Design review of a nanobody against Salinarimonas glutamine amidotransferase

Target sequence: MSEDLHRRIAVLLPDGFADWEVGMLAASAREQFGADIRYLTPTGEDVVSIGGLRARADGRFGEASEAAPDALVVCGSDAWVTGDLDIAPLLRAEYERGTVVAVICAATVQAARAGLFADRAHTSNGRAWLLDVVPGYAGADHYREGGEAVCDRRVVSAPGTAPATFAAETMALLYPGAPGLEETLAMLRAAR

Starting nanobody sequence: QVQLVETGGGSVQAGDSLTLSCAASERVSDMNWLGWYRQVPGKEREPVAALLVLFGIRNYADSVEGRFTISRDNAKNTMYLRMSSLKPEDTAVYYCAALHLDSSGRAYVYWGQGTQVTVSS

The predicted pose of the binder on its target:
Amino acid sequence: MSEDLHRRIAVLLPDGFADWEVGMLAASAREQFGADIRYLTPTGEDVVSIGGLRARADGRFGEASEAAPDALVVCGSDAWVTGDLDIAPLLRAEYERGTVVAVICAATVQAARAGLFADRAHTSNGRAWLLDVVPGYAGADHYREGGEAVCDRRVVSAPGTAPATFAAETMALLYPGAPGLEETLAMLRAAR
Amino acid sequence: QVQLVETGGGSVQAGDSLTLSCAASERVSDMNWLGWYRQVPGKEREPVAALLVLFGIRNYADSVEGRFTISRDNAKNTMYLRMSSLKPEDTAVYYCAALHLDSSGRAYVYWGQGTQVTVSS
Repeated sequence: MSEDLHRRIAVLLPDGFADWEVGMLAASAREQFGADIRYLTPTGEDVVSIGGLRARADGRFGEASEAAPDALVVCGSDAWVTGDLDIAPLLRAEYERGTVVAVICAATVQAARAGLFADRAHTSNGRAWLLDVVPGYAGADHYREGGEAVCDRRVVSAPGTAPATFAAETMALLYPGAPGLEETLAMLRAAR
Repeated sequence: QVQLVETGGGSVQAGDSLTLSCAASERVSDMNWLGWYRQVPGKEREPVAALLVLFGIRNYADSVEGRFTISRDNAKNTMYLRMSSLKPEDTAVYYCAALHLDSSGRAYVYWGQGTQVTVSS
């Protein structure tokens, strides 16, 4: 008897997205498990990464919930800090629906603004940095140092320098106990 | 639909070697992952050996590390579990498994029906 391992992943890419941050996750899920990856941008138009890659959108942020994704993955960009982008309501709604919420680098600011770190282990680019950008955010006493991704109750957070553990923690939530998961995690950990 | 058929099980004595085969109805080179599990009556099925095909990454349960080897023969569409230095504790039904993407790109895990290995002390 076969098992269906189909997963839908919505990846949010603002302009200036950090190329290296979500690729290990998206490629591993797609290559090994056939995940359906949708790349969404704020307006549905092309965005340009830090590395100069032009990303064509599959849709806009406002459409993220339409396919009922299994994970909402938010790539880092300075746009989360310096711009007017606000996805806190989206993050909260998807978390309440049961979706895995994964935020990396500056995207952790949006999870802090959404209140998702209240009473929840998390991390970011730095404790002092996050407090400076989101003064008084709920959950600061649960901040974890260590330089790797942190997962607590379906919310994954990571510094921008930890794409491999960000991928590993998110994959573990998407494919619990699946044949092939442990070997995929070994591949990711070899990348550091 | 992938069909997997195990052969090569049997009764042996402690210290003996045995090789299990798993014939596949699709090319094993097209599988994303290949593995062997085992189950002792009254216990849960446990992983034994696995191969992430594209990268050649192998993983083994601690209890079999250094004694068991997963391999494949692409020309015969067959994967193998070579078991050496067998112990009575290795007595179980052994299942092969494969992860494969169908023509629509959806990933499925397929299982064989199992083969008995019995190791007498």

The target is a glutamine amidotransferase from Salinarimonas, or possibly one domain of it, and the binder is a nanobody (VHH). Residues are numbered sequentially along each chain, without an antibody numbering scheme. All the structures and effects on binding described here are computed, and none has been measured.

The site brings together three stretches of the target: the N-terminal residues S2 to H6, the end of a helix from R30 to G34, and a loop and helix from P179 to M187. In the starting model, the nanobody's CDR3 lies along the N-terminal stretch and reaches target F33. CDR1 and CDR2 span the other two stretches, with binder W33, A50, L52 and N59 gathered around target E183. Each variant is made from the best design so far, called the template, and is compared with it.

The first variant, A50R/A107F, is computed to be unfavorable. In the template, binder A50 in CDR2 rests against target E183, while A107 in CDR3 touches target F33 and forms a backbone hydrogen bond with target L5. The variant has no reliably modelled binding mode, so its contacts are unknown. Arginine could in principle pair with the glutamate, but both substitutions put a large side chain in place of a methyl group, and crowding at either position is plausible.

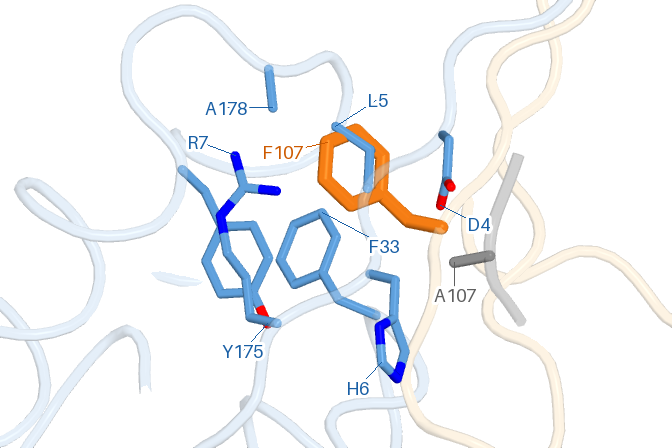
A107F laid onto the template's pose near target L5, H6, F33 and Y175, with the old side chain in gray, the new one in orange and target residues in blue. The close-ups each come from a single predicted structure, whose polar contacts are dashed; the description keeps to bonds found in a majority of the models.

N32Y/A50G also comes out as unfavorable in the calculation. Binder N32 in CDR1 donates a hydrogen bond to the backbone of target E31, which the much longer tyrosine is unlikely to reproduce, and glycine removes the methyl group that meets target E183. The model cannot place this variant with confidence, and the two substitutions cannot be judged separately.

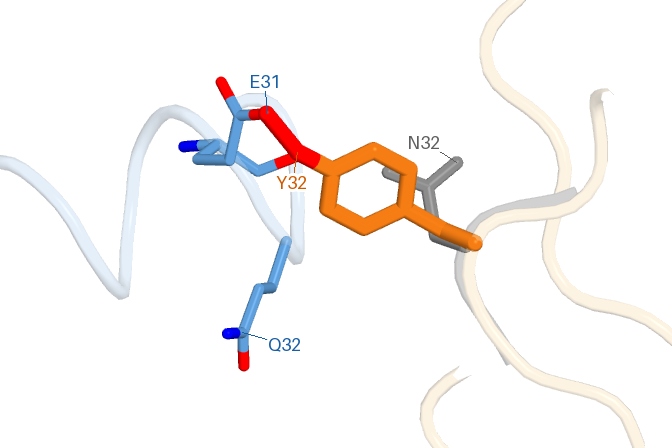
N32Y beside target E31 and Q32.

For W33T/Y108R, the computed effect is unfavorable. Binder W33 in CDR1 covers target P179, G180 and E183 and forms a hydrogen bond with E183, while Y108 in CDR3 lies against target S2 and D4. No dependable complex emerges once both are replaced. Threonine is too small to cover the same surface as tryptophan, which is a plausible cost, although losing the ring at 108 may matter too.

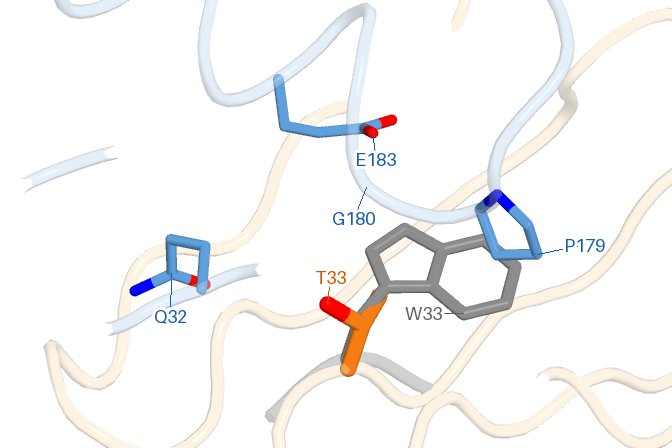
W33T with target Q32, P179, G180 and E183.

The single substitution V109W is computed to be unfavorable. Binder V109 in CDR3 sits between target L5 and P179, and its backbone forms a hydrogen bond with that of target E3. With tryptophan there, the nanobody's placement becomes uncertain. The broad, fused indole ring may fit this spot poorly, but there are no trustworthy new contacts to confirm it.

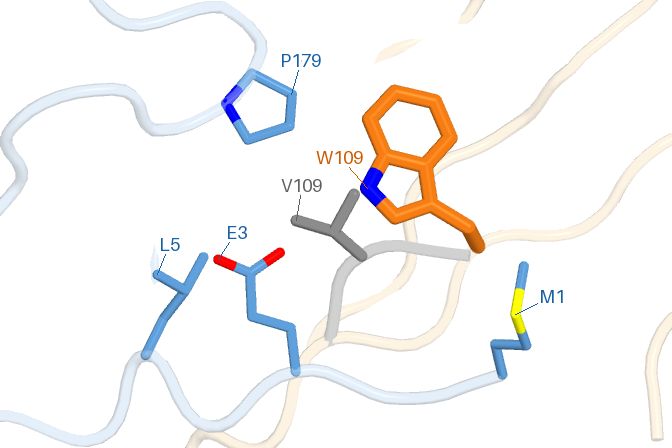
V109W among target M1, E3, L5 and P179.

L101V/V109Y gives an unfavorable prediction as well, so the starting design remains the template. Binder L101 in CDR3 only grazes target E31, F33 and G34, and valine shortens its reach. Tyrosine changes the side chain facing target L5 and P179. The variant yields no convincing arrangement of the two proteins, and the result could stem from either substitution or from their combination.

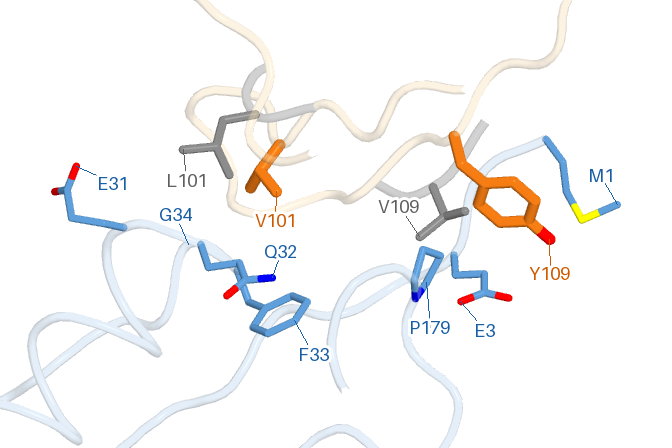
L101V and V109Y with target E3, E31, F33, G34 and P179.

A50G/G105K is computed to be strongly favorable and becomes the template. Neither new residue does much directly: binder G50 makes only marginal contact with target E183, and K105 in CDR3 brushes target G34 as lightly as the glycine did. The larger changes are elsewhere. Framework residue Y37 of the binder now meets target P179 and binder L101 settles against target G34, while binder N59 loses its hydrogen bond to target E183. This suggests that the nanobody seats itself a little differently, though the gain cannot be assigned to one substitution. A50G also appears in the unfavorable pair with N32Y, a reminder that a poor pair does not rule out each of its members.

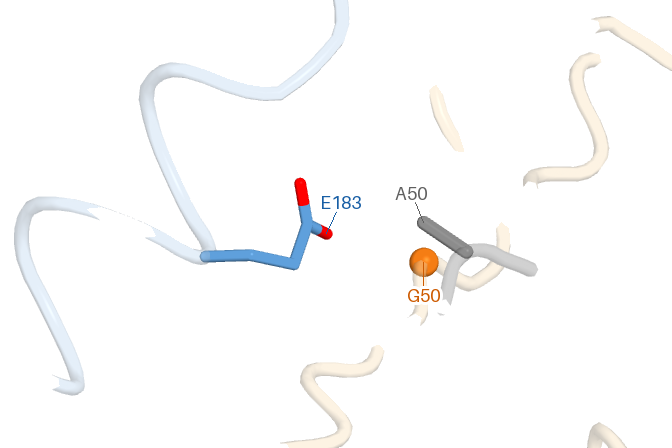
A50G next to target E183.

With L51V/V109I, predicted binding is essentially unchanged, and the template is kept. Binder position 51 in CDR2 hardly reaches target E183 as either leucine or valine. Isoleucine at 109 retains the contact with target P179 and adds target E3 and L5, and binder A107 also gains contact with L5. These extra contacts bring no evident benefit to the pair.

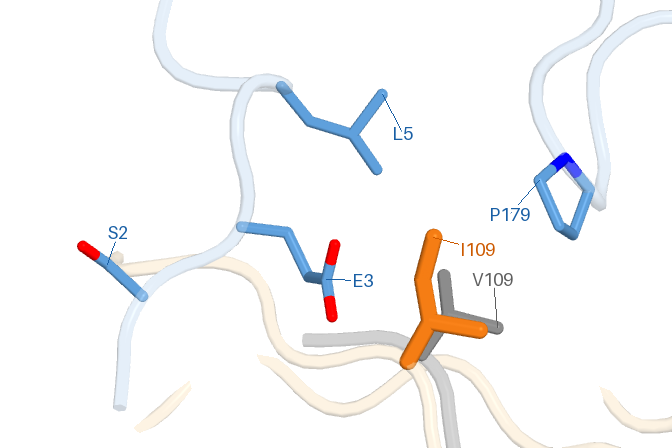
V109I with target S2, E3, L5 and P179.

G50Y/V109I is computed to be strongly unfavorable. In the template, binder G50 lies at the edge of target E183 and V109 rests on target P179, but the variant cannot be positioned reliably. Isoleucine at 109 is tolerated in the preceding variant, so a tyrosine crowding E183 is a reasonable suspicion, though this pair does not isolate it.

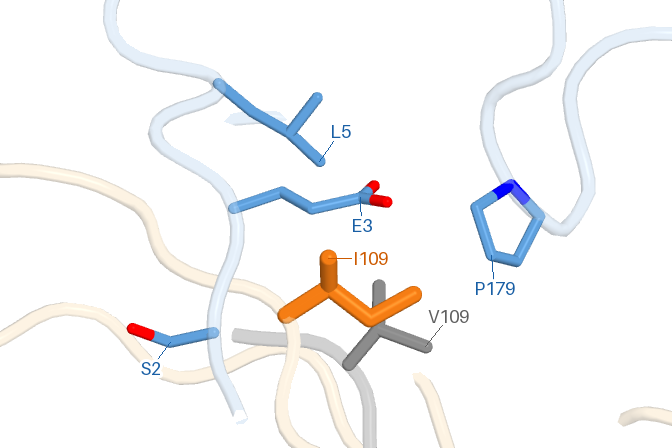
V109I, from the G50Y/V109I variant, near target S2, E3, L5 and P179.

The calculation finds N32K/I57V favorable, and both substitutions are carried forward. At binder position 32, a hydrogen bond to the backbone of target E31 gives way to a salt bridge with its side chain, an interaction suited to the length and positive charge of lysine. In CDR2, the shorter V57 loses the contact that isoleucine made with target M187 and only skims target E183. The salt bridge is an appealing explanation, but neither substitution is tested alone.

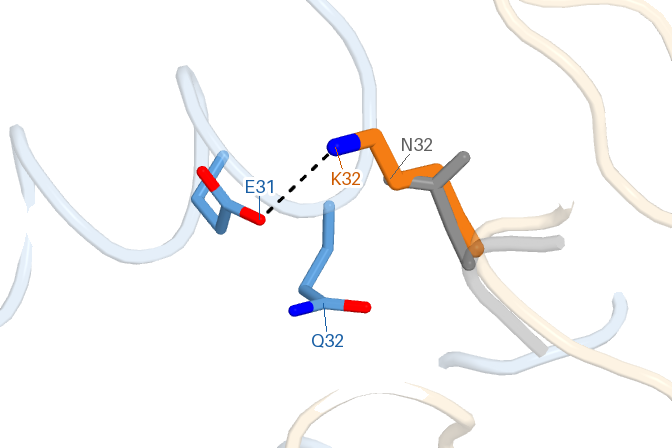
N32K beside target E31 and Q32.

On its own, G50D has a strongly unfavorable computed effect. Binder G50 is just within reach of target E183, and with aspartate in its place no credible complex is found. A carboxylate here would probably both repel the glutamate and take up space beside it. Since the variants carrying arginine or tyrosine at 50 also fare poorly, limited room is the simplest reading that fits all three.

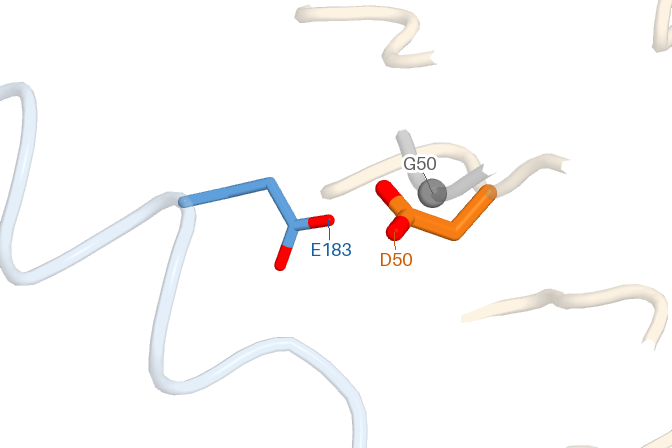
G50D next to target E183.

L54K/L99Y is computed to be unfavorable. Locally, both substitutions look attractive. Binder K54 in CDR2 keeps the leucine's contact with target E31 and adds a salt bridge to it. Y99 in CDR3 keeps target F33, extends to target L5 and Q32, and forms a hydrogen bond with the Q32 backbone. Further along CDR3, however, binder R106 loses contact with target H6, and A107 with target F33. The larger ring may displace the loop, and a second lysine may add little when binder K32 already pairs with E31, but both ideas are inferences.

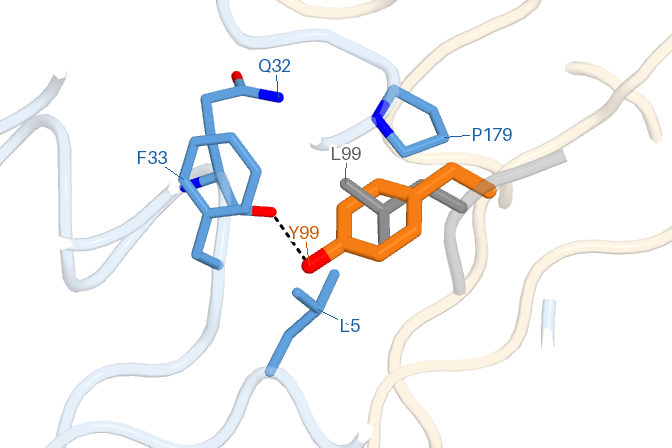
L99Y among target L5, Q32, F33 and P179.

The prediction for W33K/L101F is strongly unfavorable. In the template, binder W33 spans target P179, G180 and E183, with its hydrogen bond to E183, and L101 lies against target F33 and G34. The variant's binding mode is unresolved. Lysine offers a charge complementary to E183 but lacks the flat face of an indole, while phenylalanine may be awkward in the leucine's place. Both variants that remove W33 do poorly, each with a second substitution that could share the blame.

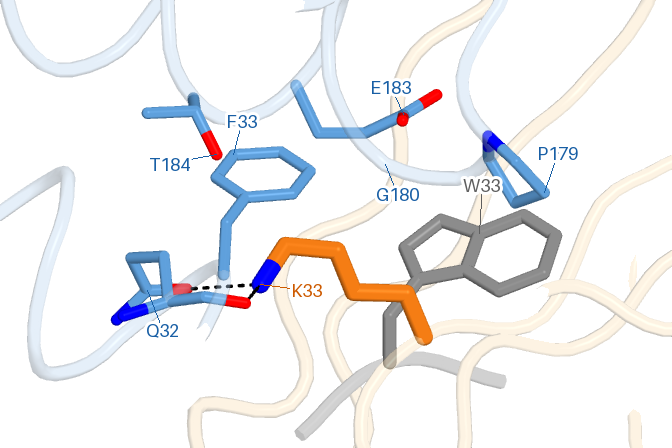
W33K with target Q32, F33, P179, G180, E183 and T184.

V109Y, this time alone, is computed to be favorable and joins the template. Before the substitution, binder V109 touches target P179 and makes a backbone hydrogen bond with target S2. Tyrosine gives up that bond, lies against both target L5 and P179, and forms a hydrogen bond with the P179 backbone. These gains apparently outweigh the loss of the salt bridge from binder R106 to target D4 and of the contact between binder A107 and target F33. A single ring tipped with a hydroxyl seems well matched to two nonpolar side chains beside a backbone carbonyl. The earlier result with L101V/V109Y may therefore reflect L101V or the different template.

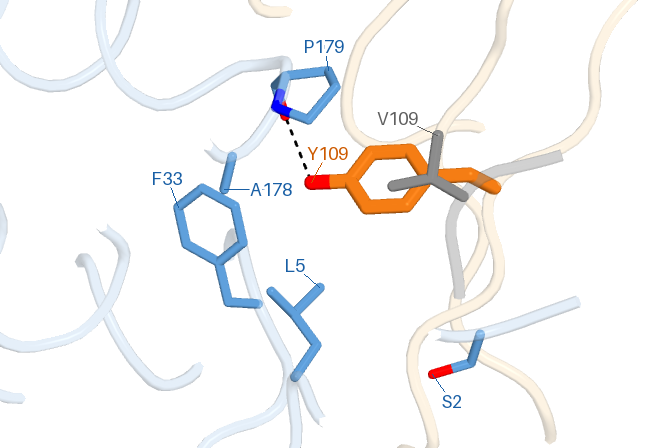
V109Y among target S2, L5, F33, A178 and P179.

F55S is computed to be about neutral and is not carried forward. Binder F55 in CDR2 leans on target M187, whereas serine scarcely reaches it. Aromatic rings often pair well with methionine, but this contact appears dispensable, perhaps because binder L52 and V57 also touch M187 in this template.

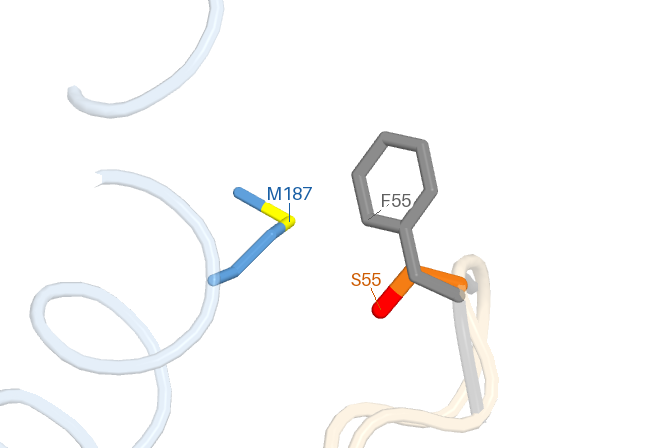
F55S beside target M187.

L52N/F55H is unfavorable by the calculation. Binder L52 in CDR2 lies across target E183 and M187, and asparagine exchanges those contacts for a hydrogen bond to target Q32. Histidine at 55 still touches M187, as phenylalanine did. Given that position 55 tolerates serine, the loss of nonpolar contact at 52 is a plausible cause, although L52N is not tested separately.

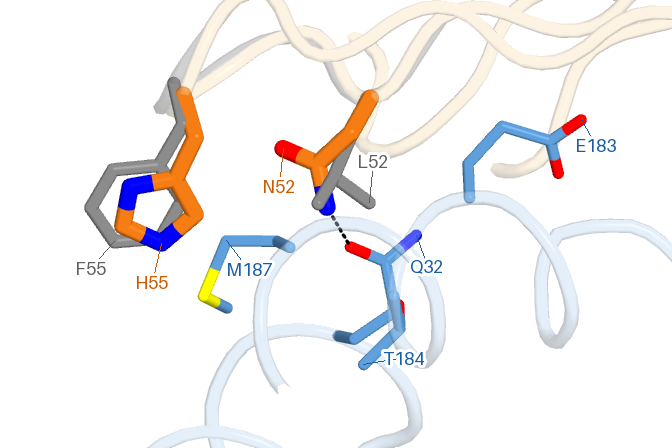
L52N and F55H with target Q32, E183, T184 and M187.

The best design overall carries N32K/A50G/I57V/G105K/V109Y. It is computed to be far more favorable than the starting nanobody, and its interface is modelled with confidence.

Final nanobody sequence: QVQLVETGGGSVQAGDSLTLSCAASERVSDMKWLGWYRQVPGKEREPVAGLLVLFGVRNYADSVEGRFTISRDNAKNTMYLRMSSLKPEDTAVYYCAALHLDSSKRAYYYWGQGTQVTVSS

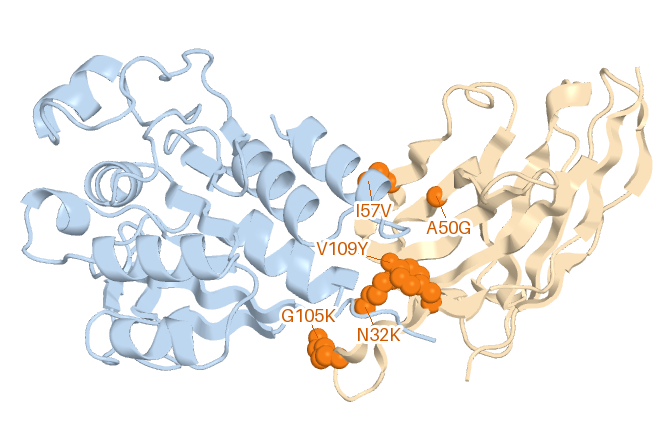
The whole final complex, with the target in pale blue, the nanobody in pale orange and the side chains that differ from the start as orange spheres.

Against the target stretch from P179 to M187, the predictions favor aromatic and aliphatic side chains around a very small residue at binder position 50. Binder W33 covers target P179, G180 and E183 and donates a hydrogen bond to E183, with Y37 also on P179 and L52 across E183 and M187. Binder position 55 is more forgiving. Around target E31 to G34, the favored design has a lysine at 32 to pair with E31, and leucines at 54, 99 and 101 for nonpolar contact. Between target L5 and P179, it has a tyrosine at 109, the only gain traced to a single substitution. Binder K105 comes with the largest predicted gain, but it ends up near the like charge of target R30, so its own value is uncertain.

The predictions argue against bulky or charged residues at binder position 50 and, at least in the starting design, against tryptophan at 109. On the weaker evidence of paired substitutions, they also discourage replacing binder W33 or L101, making position 52 polar, and combining K54 with Y99. A new salt bridge or hydrogen bond appears in both favorable and unfavorable variants, so each needs to be weighed against what the rest of the modelled interface gives up.